Researcher: The target is glutathione S-transferase 1-like from Haliotis: MASYSLLYFNGRGRAEIIRLLFTLKGQDFEDKRVTHETWPAEKPKTPFGQMPVLTIDGKVYTESLAIAKFLAKEFGFYGSTNQEEYEIDQITGMCNDLFTEMVREFFEQDKERKANMTQNLKEKTKPRFVGNLEKILSAKGKGYCIGETLSLGDLVLYDTLDGRVADDIIDKYPNVKAVMNNVRSNDRIKAYLAARVPTPM

The starting nanobody, numbered sequentially, is: EVQLLESGGGEVQPGGSLRLSCAASGFTFSSHSMHWYRQAPGKQREWVSTIMSEGFTFYAESVKGRFTISRDNAKNTLYLQMSSLRAEDTAVYYCAREDTKNATNIVWGQGTLVTVKP

Modelled complex:
Amino acid sequence: MASYSLLYFNGRGRAEIIRLLFTLKGQDFEDKRVTHETWPAEKPKTPFGQMPVLTIDGKVYTESLAIAKFLAKEFGFYGSTNQEEYEIDQITGMCNDLFTEMVREFFEQDKERKANMTQNLKEKTKPRFVGNLEKILSAKGKGYCIGETLSLGDLVLYDTLDGRVADDIIDKYPNVKAVMNNVRSNDRIKAYLAARVPTPM
Amino acid sequence: EVQLLESGGGEVQPGGSLRLSCAASGFTFSSHSMHWYRQAPGKQREWVSTIMSEGFTFYAESVKGRFTISRDNAKNTLYLQMSSLRAEDTAVYYCAREDTKNATNIVWGQGTLVTVKP
């Protein structure tokens, strides 16, 4: 049995998709977390001074989305055809674009620039993003990114929106909401979410 | 021993303001990120705001623009200025920090009740 150890801050960030993949598979892993205060001592031990870092049987993996794709393929959550892989990658890429913009807003320290970013995200970017997801998902009509089972696309969509896009926006879009509900209702994910302590980002 | 003691809770009308304080002792306050959490009746505890040791501030979507977190390192005190209060803000508010030995552990204060009248 492979040994998995994930290193990240005590938060969702770029690591949560990896935790959700382990959870969906039912694969045990070491969920190792550092604080902002202890990270400087750990940083030189990482390949590129960045997190998340996944170690599998002593071999080190970096880049959160590369790790996520690697695990999704390993666990059977990446589809089975080139078309299905494209559809997962399309959702993943769209979600990563939004997440990157949300991270920039999150760490912006100039009050006026941050307020403008916050307003633009709330009034324009988030509604447009969820609407575009709805267009893609409504064409499929089954409440999943691909087929009729959970895959990486569903987990990325869920993690990108959950607690980050207001419910009144999500509630306008039945196919997006259906995907989020399918993720929440999985027994392992449900138990994980019930035990998860909320954290920033 | 780490201690976190919240104060400043009370009853307020919708649209009103309150300022919460958290007196910290037993650790080097200025070197730690500090957090506010809250727990409404019948709900899970939720994150509200964080201030890092460098002064960077972060807010949950539900409170952005209405709440301001701050700290006074000379007084070992964390603050939460709440304005434009709504009924949904009714909760017990907790001061918190992560345990340096195990970041998945949160060190909690006793909480202070904020009630926004309907």

Modeller: All structures and effects here are computed predictions, and real binding may differ.

Researcher: Does histidine in place of the binder's Ala103 compromise recognition of the target?

Modeller: Yes, predicted recognition suffers. In CDR3, alanine rests against target Arg33 and Val34, and its backbone hydrogen-bonds to Asn10. Histidine may be too bulky there, though the mutant has no reliable pose to confirm this.

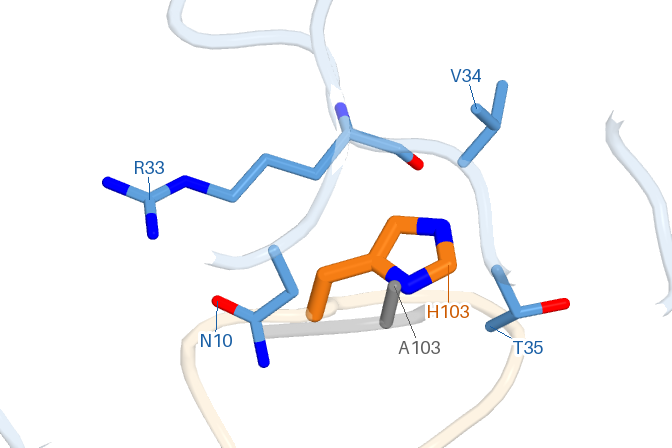
Histidine (orange) in place of Ala103 (gray), with target Asn10, Arg33, Val34 and Thr35 (blue). Dashes in these pictures mark polar contacts in a single prediction; the text follows the consensus of the predictions, so the two can differ.

Researcher: Should methionine in place of Phe58 be considered a gain-of-binding mutation?

Modeller: No, predicted binding is about the same. This CDR2 phenylalanine lies against target Phe106 and Phe107. Flexible, hydrophobic methionine might stand in for it, but its placement is uncertain. The starting design remains the template.

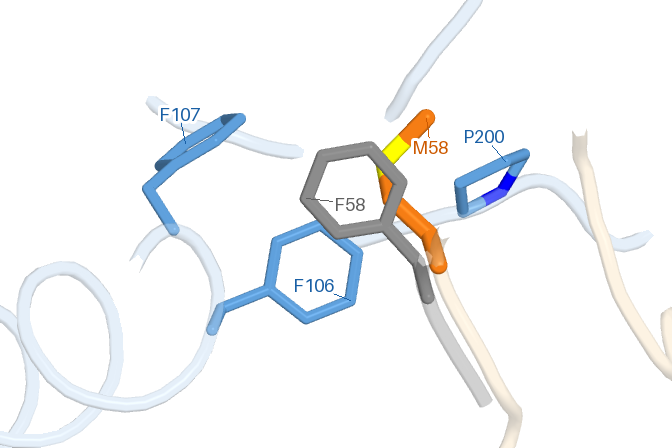
Methionine in place of Phe58, with target Phe106, Phe107 and Pro200.

Researcher: What happens to affinity with aspartate in place of Ser33?

Modeller: Predicted affinity falls. This CDR1 serine hydrogen-bonds to target Glu37 through both backbone and side chain. The mutant cannot be placed confidently, but aspartate would plausibly repel that glutamate.

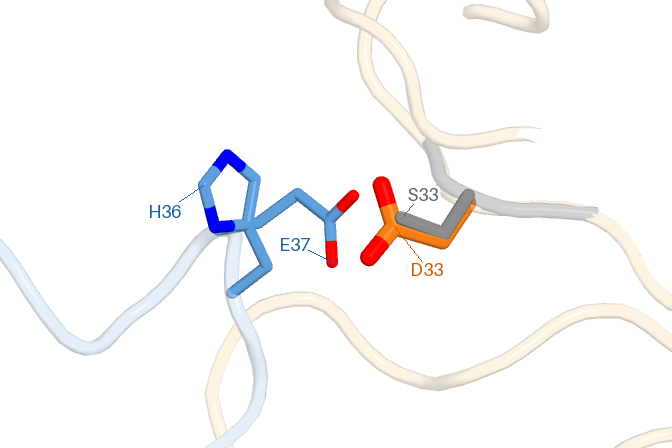
Aspartate in place of Ser33, overlaid on the template's pose, with target His36 and Glu37.

Researcher: Does glycine in place of Ala103 compromise recognition?

Modeller: Yes, recognition is expected to weaken. No dependable pose emerges, but glycine removes alanine's methyl group near target Arg33 and Val34 and may loosen the loop.

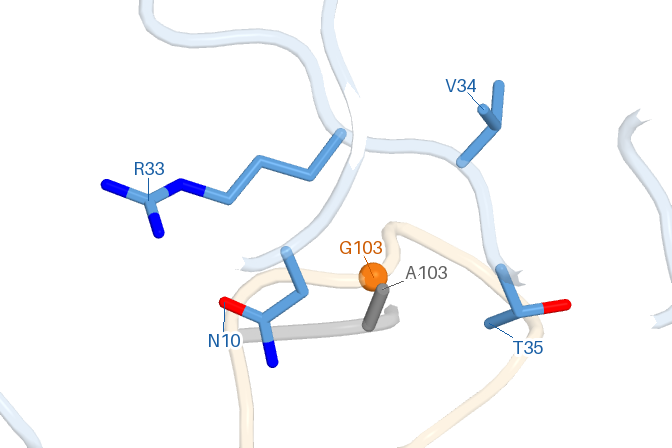
Glycine in place of Ala103, with target Asn10, Arg33, Val34 and Thr35.

Researcher: Is proline in place of Ala103 a gain-of-binding mutation?

Modeller: Yes, the predicted gain is large. Proline keeps alanine's contacts and adds packing against target Asn10 and Thr35, so its compact ring probably fills the site while stiffening CDR3. Binder Trp47 trades target Pro198 for Phe106, and binder Thr100 reaches target Thr38, although binder Gln44 and Thr57 lose their hydrogen bonds. This mutant becomes the template.

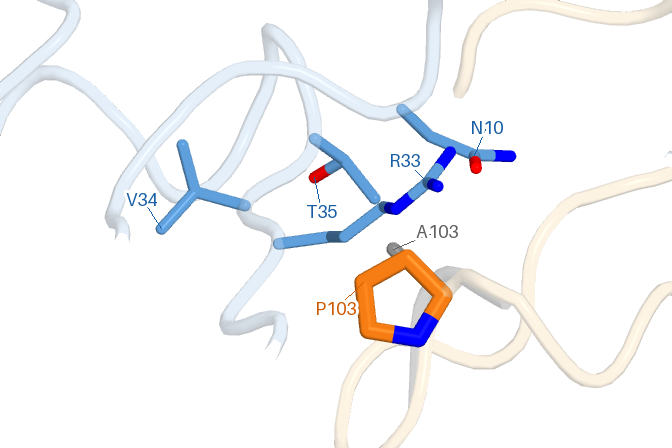
Proline in place of Ala103, with target Asn10, Arg33, Val34 and Thr35.

Researcher: What happens to affinity with methionines in place of Ser53 and Asp99?

Modeller: Predicted affinity falls sharply. In CDR2, Met53 presses against target Glu37, which serine only grazes. In CDR3, Met99 loses aspartate's faint contact with target Thr35. Binder Thr100 leaves target Thr38, though binder Gln44 regains its bond to the target's Ala194 backbone. Neither mutation can be blamed alone.

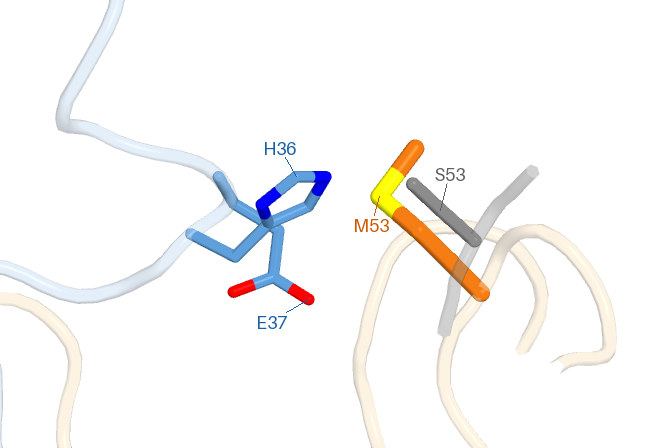
Methionine in place of Ser53, with target His36 and Glu37.

Researcher: Does tryptophan in place of Pro103 compromise recognition?

Modeller: Yes, severely, according to the prediction. Proline nestles against target Asn10 and Arg33 through Thr35, whereas the mutant finds no convincing pose. The indole is probably too large.

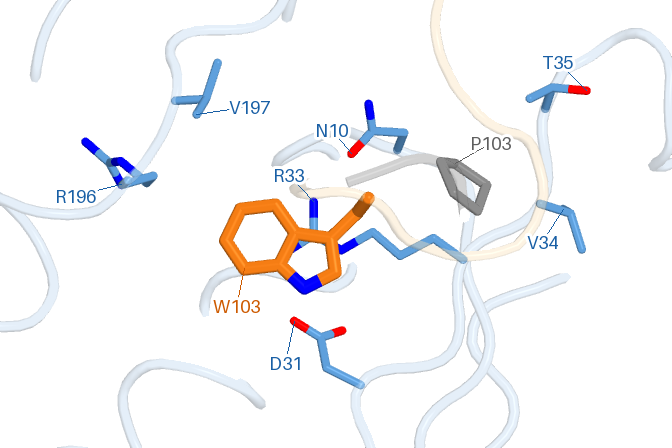
Tryptophan in place of Pro103, overlaid on the template's pose, with target residues including Asn10, Arg33, Val34 and Thr35.

Researcher: Should tryptophan in place of Met52 count as a gain-of-binding mutation?

Modeller: Yes, it gains predicted binding. At this CDR2 position methionine contacts target His36, while tryptophan also reaches Phe107, suggesting that a broad ring suits these aromatic neighbours. Binder Glu54 now packs against and hydrogen-bonds to His36, and binder Gln44 bonds to target Ala194 again. Trp52 joins the template.

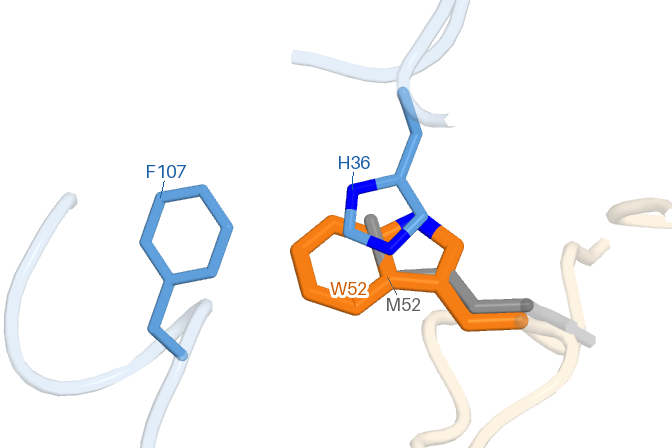
Tryptophan in place of Met52, with target His36 and Phe107.

Researcher: What happens to affinity with tyrosine in place of Glu54?

Modeller: Modelled affinity drops. CDR2 loses glutamate's hydrogen bond and packing with target His36, and tyrosine makes no lasting contact. The bond from binder Gln44 also disappears. A carboxylate seems the better partner for this histidine.

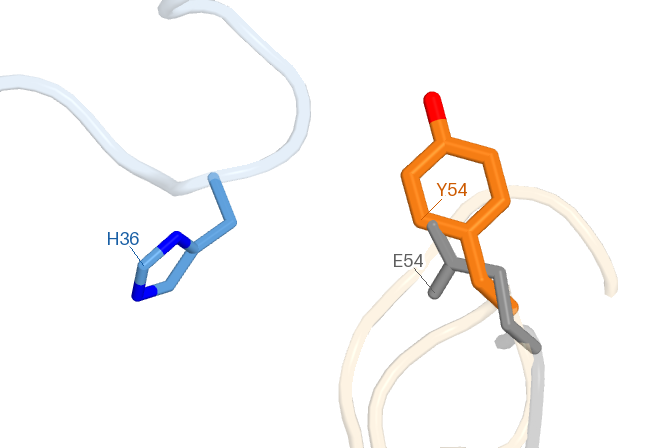
Tyrosine in place of Glu54, with target His36.

Researcher: Do arginine in place of Ser31 and methionine in place of Glu98 compromise recognition?

Modeller: Yes, predicted recognition is much poorer. Ser31 in CDR1 only brushes target Glu37, while Glu98 in CDR3 hydrogen-bonds to target Asn10 and rests against it and Thr35. Methionine would remove a negative charge near Glu37 but sacrifice that bond. The mutant's pose is unresolved, and the two effects cannot be separated.

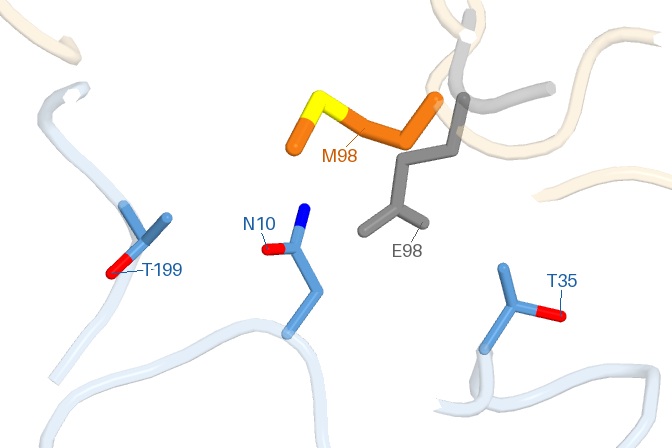
Methionine in place of Glu98, overlaid on the template's pose, with target Asn10, Thr35 and Thr199.

Researcher: Do tyrosine in place of Phe56 and proline in place of Thr100 make a gain-of-binding mutant?

Modeller: Yes, computed binding improves, though the contacts do not explain why. Tyr56 in CDR2 meets target Gln109 as phenylalanine does. Pro100 in CDR3 merely skims target Thr35 and Thr38, where threonine packs against Thr38, and binder Gln44 loses its bond. Loop stiffening might help, but neither mutation is tested alone. Both enter the template.

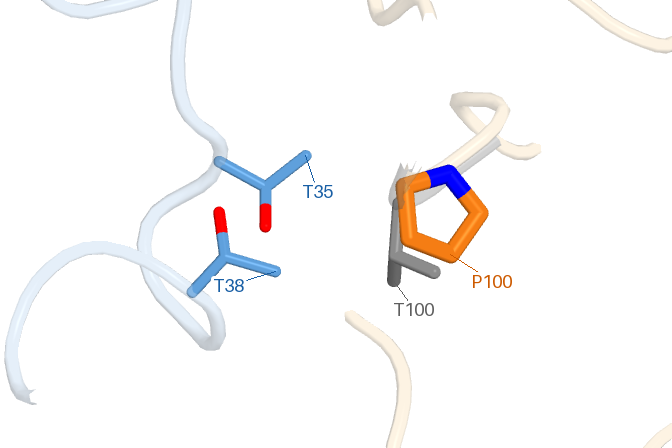
Proline in place of Thr100, with target Thr35 and Thr38.

Researcher: What happens to affinity with valine in place of Phe58?

Modeller: Predicted affinity drops steeply. Phenylalanine spans target Phe106 and Phe107, but valine reaches only Phe106. Since methionine is tolerated in the starting design, reach may matter more than aromaticity.

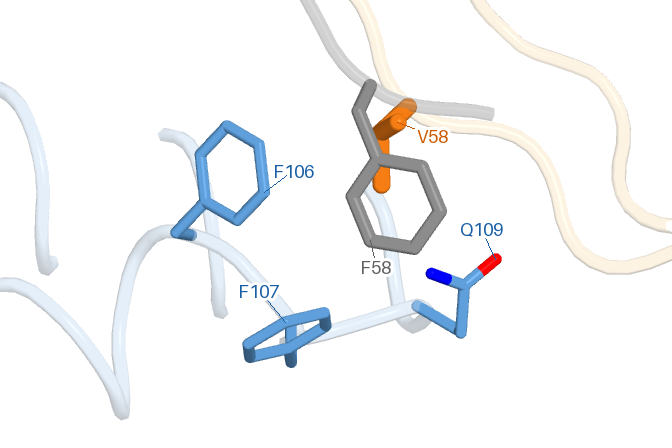
Valine in place of Phe58, with target Phe106, Phe107 and Gln109.

Researcher: Do isoleucine in place of Phe58 and tryptophan in place of Pro103 compromise recognition?

Modeller: Yes, a large loss is predicted. With no trustworthy pose, the packing against the target's phenylalanine pair and around its Asn10 is in doubt. Trp103 is damaging alone and could account for this, leaving isoleucine's effect unknown.

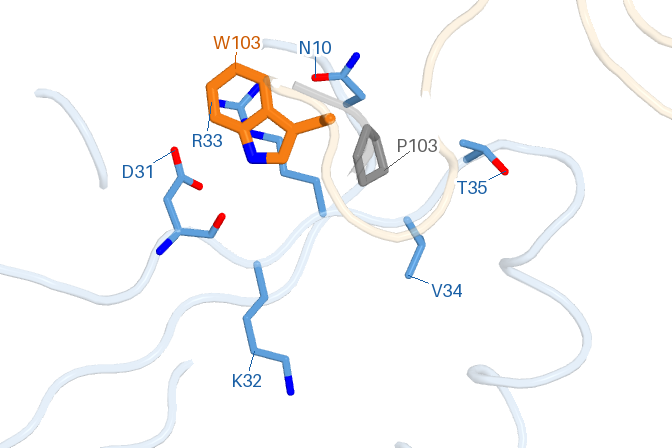
Tryptophan in place of Pro103, overlaid on the template's pose, with target Asn10 and Asp31 through Thr35.

Researcher: Do arginine in place of Thr50 and tyrosine in place of Ser53 amount to a gain of binding?

Modeller: No, this CDR2 pair loses predicted binding. Arg50 leans on target Pro200, which threonine hardly reaches. Binder His35 also meets Pro200, and binder Thr57 gains a backbone hydrogen bond to target Gln109. Tyr53 lies against target His36 and Glu37 but lacks the hydrogen bond to Glu37 that serine makes in this template. That loss may outweigh the added contacts, though either mutation could be responsible.

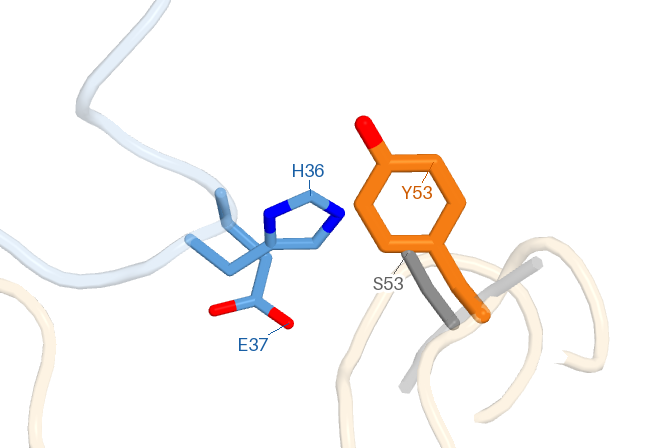
Tyrosine in place of Ser53, with target His36 and Glu37.

Researcher: What happens to affinity with leucine in place of Pro103?

Modeller: Affinity is expected to fall greatly. Leucine keeps the backbone hydrogen bond to target Asn10 and the contacts with Arg33 through Thr35, losing only the packing against Asn10. So large a penalty suggests that proline's shape and rigidity matter too.

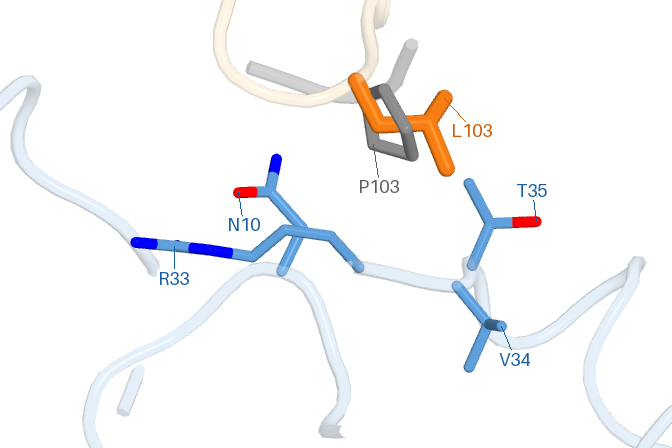
Leucine in place of Pro103, with target Asn10, Arg33, Val34 and Thr35.

Researcher: Which design ranks best overall?

Modeller: The template carrying Trp52, Tyr56, Pro100 and Pro103, which has a confidently modelled interface and far better predicted binding than the start: EVQLLESGGGEVQPGGSLRLSCAASGFTFSSHSMHWYRQAPGKQREWVSTIWSEGYTFYAESVKGRFTISRDNAKNTLYLQMSSLRAEDTAVYYCAREDPKNPTNIVWGQGTLVTVKP

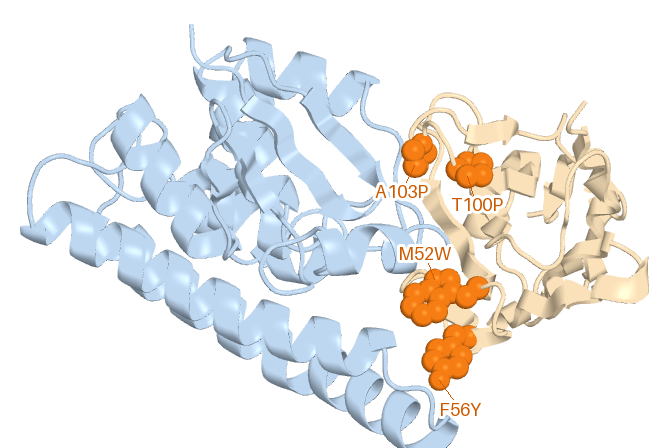
The final complex, with the target pale blue, the binder pale orange and side chains that differ from the start as orange spheres.

Researcher: What does this target want from a binder?

Modeller: The predictions favor compact, rigid proline at binder position 103, against target Asn10 and Arg33 through Thr35. In CDR2 they favor tryptophan at 52 bridging target His36 and Phe107, glutamate at 54 bonding to His36, and a hydrophobic side chain at 58 long enough to cover target Phe106 and Phe107. Binder Tyr56 and Pro100 are supported only as a pair.

The favored design also keeps small serines at 33 and 53 bonding to target Glu37, and Glu98 bonding to target Asn10. From the framework, Tyr37 and Trp47 cover the target's Pro198 to Pro200 loop, and Lys64 forms a salt bridge with target Glu105.

The predictions argue against glycine or bulky residues at 103, valine at 58, aspartate at 33 and tyrosine at 54. Replacing Ser53 or Glu98 also looks risky, though that evidence comes only from double mutants.